# Designing a minibinder against a halobacterial DUF4188 protein

The target is a DUF4188 domain-containing protein from Halobacteria.

Target sequence: MAAEMDEGFVIYINGMRLNTLRALPHWLVANWKVAKMFRELEADPDSGFLGYTPIFLGLRKGAAMQYWRSLEDLQRFATDPNGSHIPAWKWYNETADPDGGLGFWAELYVVDGDSFETFFRNVPPIGVGKFARMVPMDEHERRLGLSPDGSTQKSTPSQESVEKRA

Starting binder sequence: SDEDSSEDEFFPTATAERILDELIEDDDDDNDTVIKLIKSVIKALEKFKKDEDDNDPAMVEFIESLKRLLERLEQ

Modelled complex:
């Protein structure tokens, strides 16, 4: 099975690392703040939040891979003065980080509908499969003009000459 | 009738329980350090619950399980 989503989507990854055990209380609070934010986003059909997948990277390190309909939706959530994201980030900077006991990272990717490929075999709908159209792999390859034998259509790039204007 | 499948959403609690279990089983850590850490976790989560007005049943049960563990360790 393959996922198809012609309009594209946004991947936003937020991760945390427990650098010292003294930060365990803050680490748990941070995770519950994130869980509450996701509950609120899932309850709002206009948020543009498509879902998330938790990622286990070890006992002391994890992330949530979020899927958003558009960058505009994510930016609206992140900058909403009445939303939960600004207070959570302020709490992290003022409370959780002063000793470096709780690490944080984020990654943001804007994905065009023709810029990703997936493969699903013997798994329930996970990741992109939670919200994208799921089709048989041969149907997906046929729609994109791909050959089962690995042949590809080559496009010849056409570029205008750069002319010097002097 | 809806007692199935949904309980796996609280990944952080399972991880925290594993960390605390490993600390308790490590004979090089004294119980005083583990007790102080557990007390700090309870205090932080109860403050979060109060400040956010959040009555998440999984968080409430996790706090209660920590209080029971603390009671056993302080005997």
């Amino acid at each position: 099975m393959a996922a198809e989503m012609d309009e594209g989507f946004v991947i936003y990854i937020n991760g945390m690392r427990l650098n010292t055990l003294r930060a365990l209380p803050h680490w748990l609070v941070a995770n519950w703040k994130v869980a509450k934010m996701f509950r609120e986003l899932e309850a709002d059909p206009d948020s543009g939040f498509l879902g998330y997948t938790p990622i286990f990277l070890g006992l002391r390190k994890g992330a949530a891979m979020q899927y958003w309909r558009s960058l505009e939706d994510l930016q609206r959530f992140a900058t909403d003065p009445n939303g939960s994201h600004i207070p959570a980030w302020k709490w992290y900077n003022e409370t959780a980080d002063p000793d470096g006991g709780l690490g944080f990272w984020a990654e943001l990717y804007v994905v065009d509908g023709d810029s990703f490929e997936t493969f699903f075999r013997n798994v329930p709908p996970i990741g992109v499969g939670k919200f994208a159209r799921m089709v048989p792999m041969d149907e997906h390859e046929r729609r994109l003009g791909l050959s089962p034998d690995g042949s590809t259509q080559k496009s010849t790039p056409s570029q205008e000459s750069v002319e010097k204007r002097a | 009738s809806d007692e199935d499948s949904s309980e796996d959403e609280f990944f952080p609690t399972a991880t925290a329980e594993r960390i605390l279990d490993e600390l308790i089983e490590d004979d090089d850590d004294d119980n005083d350090t583990v007790i102080k850490l557990i007390k700090s976790v309870i205090k932080a989560l109860e403050k979060f619950k109060k400040d956010e007005d959040d009555n998440d049943p999984a968080m409430v049960e996790f706090i209660e399980s920590l209080k029971r563990l603390l009671e056993r360790l302080e005997q």

Every structure and binding effect described here is computed rather than measured.

1. Adding D4Y and F11Y to the binder should make binding tighter. Loop residue Asp4 has no steady partner, whereas Tyr4 packs against the target's Pro124, a good surface for an aromatic ring. Position 11, in helix 1, makes no consistent contact as Phe or Tyr, though the binder's Pro12 now reaches target Trp27. Neither replacement can take the credit alone, and both enter the running best.

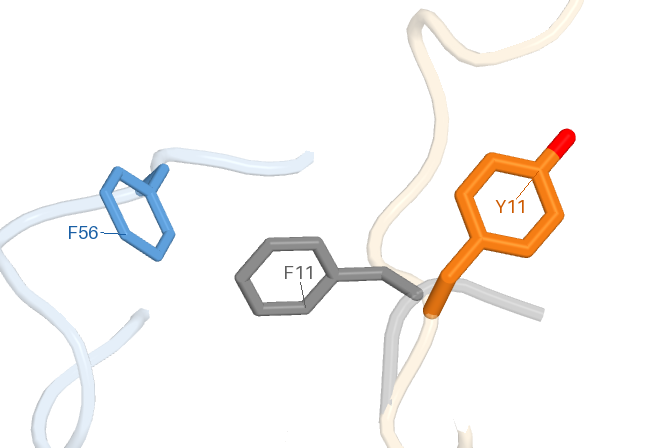
F11Y beside target Phe56, with the old side chain in gray, the new one in orange and the target's residues in blue. Here and below, any dashes link polar atoms that lie close in one sampled model; the text follows the consensus of the predictions, so the two can differ.

2. Against the target, L20I with S40T makes for a worse binder in the prediction. In helix 1, Ile20 only grazes target Leu24, as Leu20 does. In helix 2, Thr40 settles against target Pro25, which Ser40 hardly reaches. The contacts don't explain the loss, though both new side chains are β-branched and may sit less comfortably in a helix. Neither is kept.

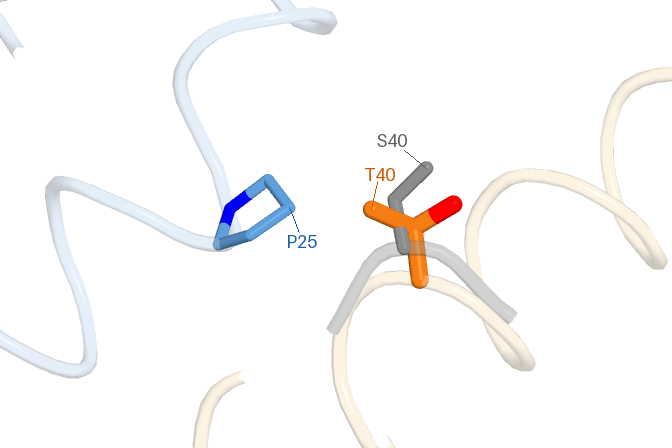
S40T beside target Pro25.

3. The computed binding call for F10V is a large loss. Phe10, in the loop before helix 1, rests against the target's Asn31; with valine there, the binder cannot be placed reliably at all. I infer that the broad ring anchors this loop in a way a short side chain cannot. Phe10 stays.

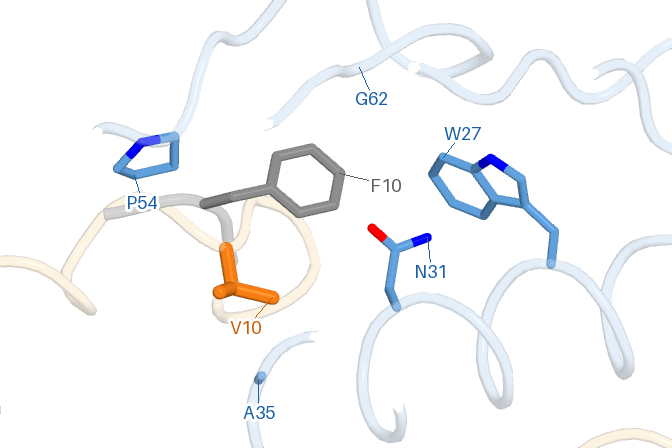
F10V with target Trp27, Asn31, Ala35, Pro54 and Gly62.

4. As far as predicted binding goes, M59L is detrimental. Both methionine and leucine at this helix 3 position pack against target Trp32. The binder's Ala58 picks up contact with that ring, but its Asp56 loses a hydrogen bond to it. The cost may therefore lie in how the neighbours settle, more than in the leucine's own packing. Met59 stays.

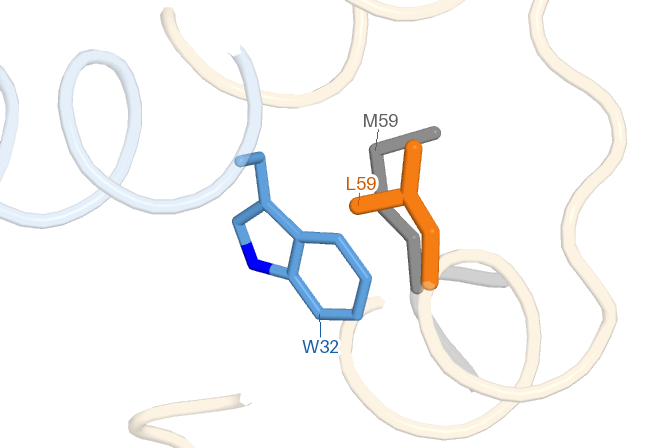
M59L beside target Trp32.

5. Relative to the running best, D8W with A16W makes the modelled interaction much weaker. No dependable pose emerges. Loop residue Asp8 only brushes the target's Pro54 and Lys130, but Ala16 in helix 1 sits directly against target Leu28. An indole probably cannot fit where that methyl group does, although this step cannot separate the two tryptophans. Both are dropped.

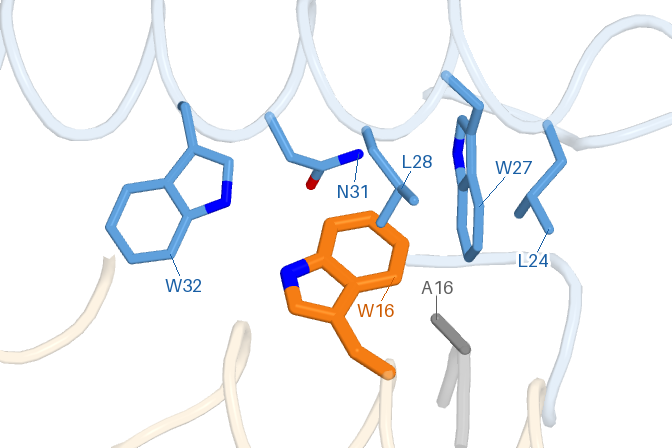
A16W with target Leu24, Trp27, Leu28, Asn31 and Trp32.

6. The F10D, T15S variant is predicted to engage the target far less strongly than the running best. Before the change, the binder's Phe10 lies against target Asn31, and its Thr15, in helix 1, against target Trp27 and Leu59. Afterwards the pose is too uncertain to read. I suspect F10D, since losing that ring was enough in step 3 and a carboxylate is a poor stand-in for it. Neither replacement goes forward.

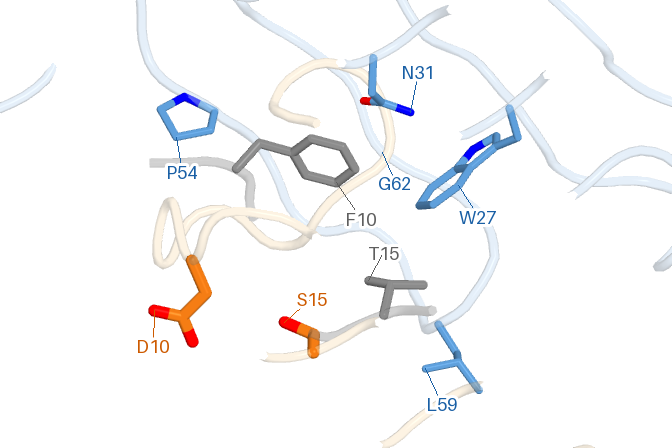
F10D and T15S, superposed on the running best, with target Trp27, Asn31, Pro54, Leu59 and Gly62.

7. Adding E52Q to the binder should make binding weaker. Glu52, in helix 2, forms salt bridges with the target's Lys33 and Lys36 and packs along the latter. Glutamine is nearly the same shape but neutral, and makes only glancing contact with these lysines. The charge appears to be what holds this side chain in place, and Glu52 is retained.

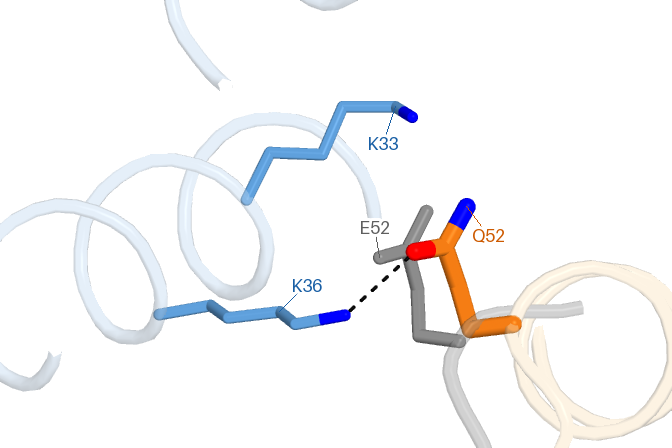
E52Q with target Lys33 and Lys36.

8. Against the target, M59A makes for an essentially unchanged binder in the calculation. Ala59 still touches target Trp32, but the binder rearranges around that ring. Its Thr13 and Phe62 lose their packing and Asp56 its hydrogen bond, while Lys49 and Asp54 move in, Asp54 with a hydrogen bond of its own. These exchanges may roughly cancel, so a long side chain seems dispensable here. With nothing gained, Met59 remains.

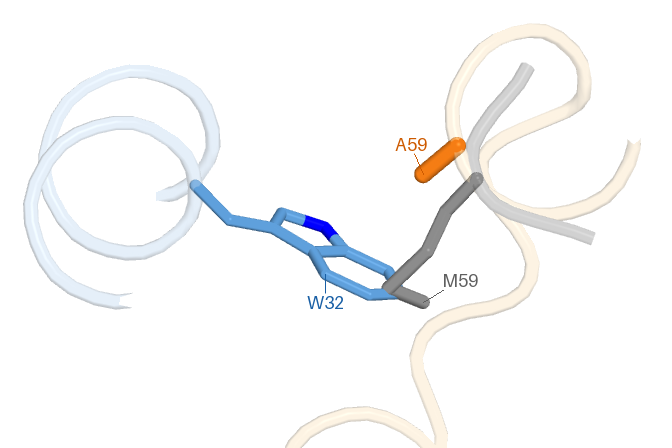
M59A beside target Trp32.

9. The predicted binding call for F48Y is a gain. Phe48, in helix 2, packs against the target's Val29, Trp32 and Lys33. Tyrosine preserves all of this, and its hydroxyl can donate a hydrogen bond, which the model places on the backbone of Trp32. A polar contact added at no cost in packing is the likely explanation. Tyr48 joins the running best.

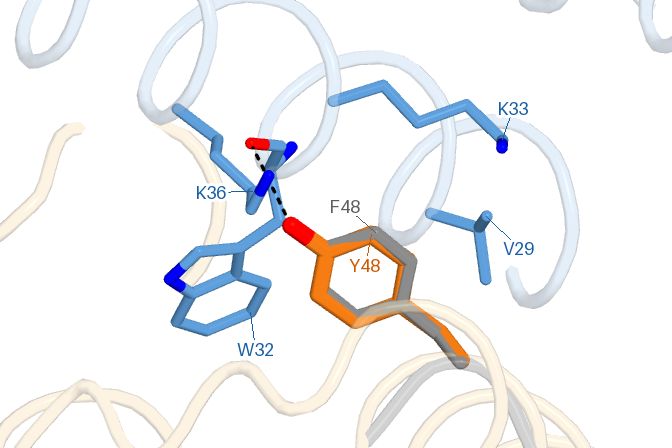
F48Y with target Val29, Trp32, Lys33 and Lys36.

10. As far as binding the target goes, A16V with R18A is expected to be detrimental. The partners of these helix 1 positions are unchanged: target Leu24 and Leu28 for position 16, and target Leu59 for position 18. Valine may crowd a site suited to alanine, consistent with step 5, or Ala18 may offer less surface than arginine's long aliphatic stem. Both are set aside.

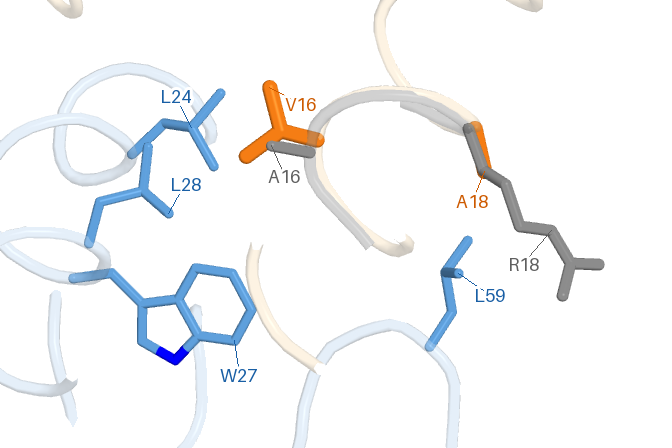
A16V and R18A with target Leu24, Trp27, Leu28 and Leu59.

11. Relative to the running best, I19A with L37M makes the computed interaction much weaker. The pose shifts. In helix 1, Ile19 packs on target Leu21, whereas Ala19 meets target Trp27. In helix 2, Met37 keeps the leucine's partners, target Leu24 and Pro25. The binder's Tyr11, which in the running best now lies against target Trp27 and Phe56, loses both, and its Pro12 leaves Trp27. Removing the isoleucine's bulk may let helix 1 slip, but the methionine could contribute too. Neither is kept.

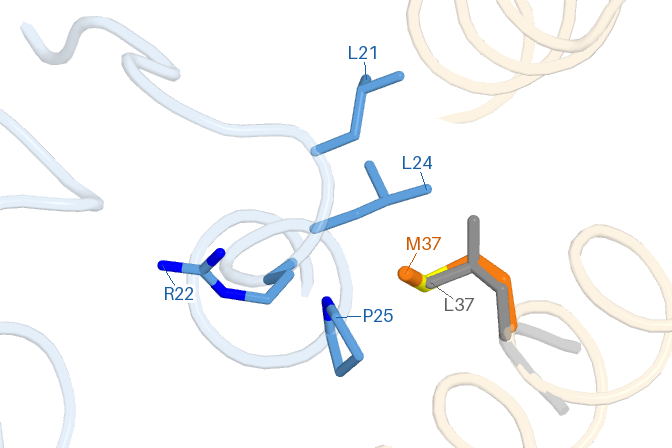
L37M with target Leu21, Arg22, Leu24 and Pro25.

12. The M59L variant, now built on the Tyr48 design, is predicted to engage the target about as strongly as the running best. Leu59 again takes over methionine's contact with target Trp32. This time the binder's Asp56 keeps its hydrogen bond and adds packing against target Arg39. The penalty in step 4 thus seems to depend on context. Met59 stays.

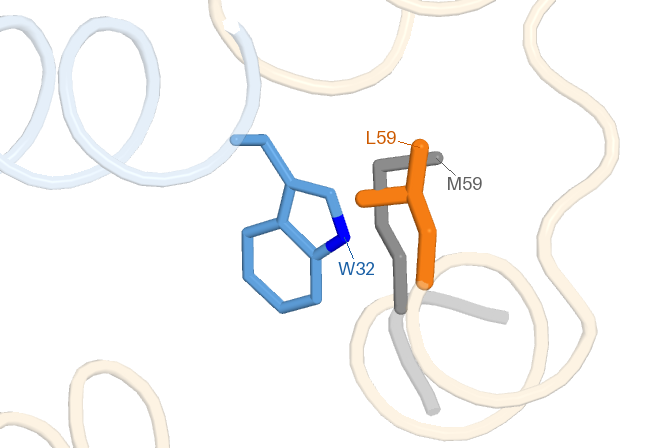
M59L beside target Trp32, in the Tyr48 background.

13. Adding P12T and T15S to the binder should make binding tighter. Thr12 keeps proline's contacts with target Trp27 and Asn31, reaches target Leu28, and hydrogen-bonds to Asn31, which proline's side chain cannot do. Ser15 preserves threonine's packing on target Trp27 and Leu59 and its hydrogen bond to the Leu59 backbone.

Nearby, the binder's Asp8 gains a salt bridge to target Lys130, its Tyr11 trades target Trp27 for Pro54 and Ile55, and its Ile19 leaves target Leu21. Thr12 looks the likelier source of the gain, but is not tested alone. Both replacements are carried forward, and serine's acceptability here points again to F10D in step 6.

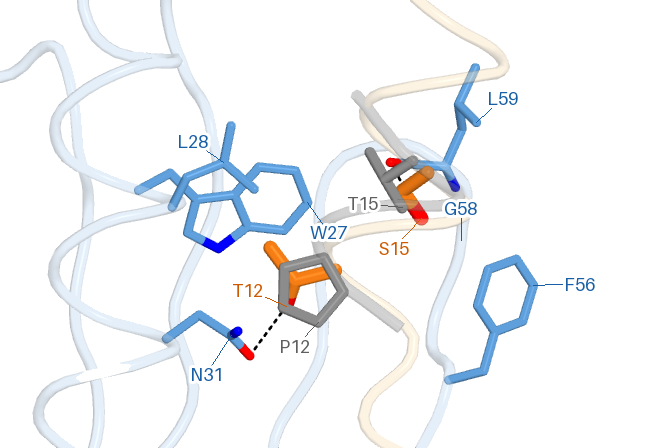
P12T and T15S with target Trp27, Leu28, Asn31, Phe56, Gly58 and Leu59.

14. Against the target, E7P with D8F makes for a much worse binder in the model. Loop residue Glu7 only skims target Pro54 and Ile126, and Pro7 likewise skims target Tyr52. Asp8, however, has a backbone hydrogen bond to Tyr52 and the salt bridge to target Lys130. Phe8 gives these up to lie against target Asn31, Pro54, Phe56 and Ala63, and the pose shifts.

The binder's Ser6, Glu9 and Tyr11 find new partners, but Tyr11 loses target Pro54 and Ile55, and Thr12 loses target Leu28. The new ring, the stiffer proline backbone or both may pull the loop out of register. Both are dropped.

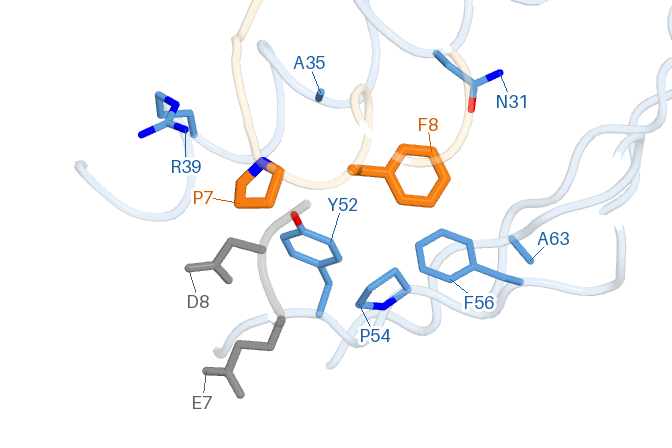
E7P and D8F, with the two binders superposed, beside target Asn31, Ala35, Arg39, Tyr52, Pro54, Phe56 and Ala63.

15. The computed binding call for D56R is a loss. Asp56, in the loop before helix 3, packs on and hydrogen-bonds to target Trp32 and forms a salt bridge with target Arg39. Arg56 touches both and hydrogen-bonds to the Trp32 backbone, but puts a positive charge beside Arg39. Trading attraction for repulsion probably outweighs small gains by the binder's Leu37 and Glu52, and the distant salt bridge from Asp8 to target Lys130 also goes. Asp56 stays.

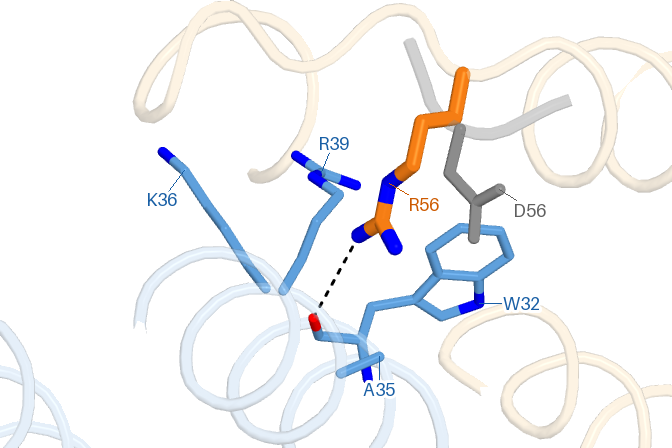
D56R with target Trp32, Ala35, Lys36 and Arg39.

The best design overall is that of step 13, carrying D4Y, F11Y, P12T, T15S and F48Y. It is predicted to bind far better than the start, with a confidently modelled interface.

Final binder sequence: SDEYSSEDEFYTTASAERILDELIEDDDDDNDTVIKLIKSVIKALEKYKKDEDDNDPAMVEFIESLKRLLERLEQ

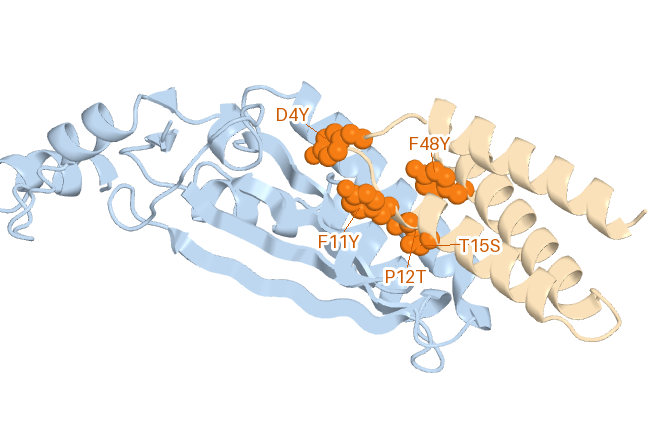
The final complex, with the target in pale blue, the binder in pale orange and side chains that differ from the start as orange spheres.

The predictions favor a binder that covers the target's hydrophobic helical face, from Leu21 to Trp32, with nonpolar side chains. The binder's Ala16, Ile19, Leu23, Leu37, Val41, Ala44, Leu45 and Phe62 do that work, and position 59 appears fairly forgiving. Aromatic rings suit binder positions 10 and 11: Phe10 ends up against target Ala35, Phe38, Tyr52 and Pro54, and Tyr11 along the target strand from Pro54 to Phe56. Tyr4 has no steady contact in the final model, so its role is uncertain.

The models also favor side chains that pack and hydrogen-bond at once: binder Tyr48 to the target's Trp32 backbone, Thr12 to its Asn31, and Ser15 to its Leu59 backbone. The target's basic rim calls for acids, with binder Asp8 facing Lys130, Glu52 facing Lys36, and Asp54 and Asp56 facing Arg39.

The predictions argue against removing the ring at binder position 10, neutralizing position 52 or making position 56 positive. Less certainly, because these replacements come only in pairs, they also disfavor aromatics at position 8, added bulk at 16 and trimming Ile19.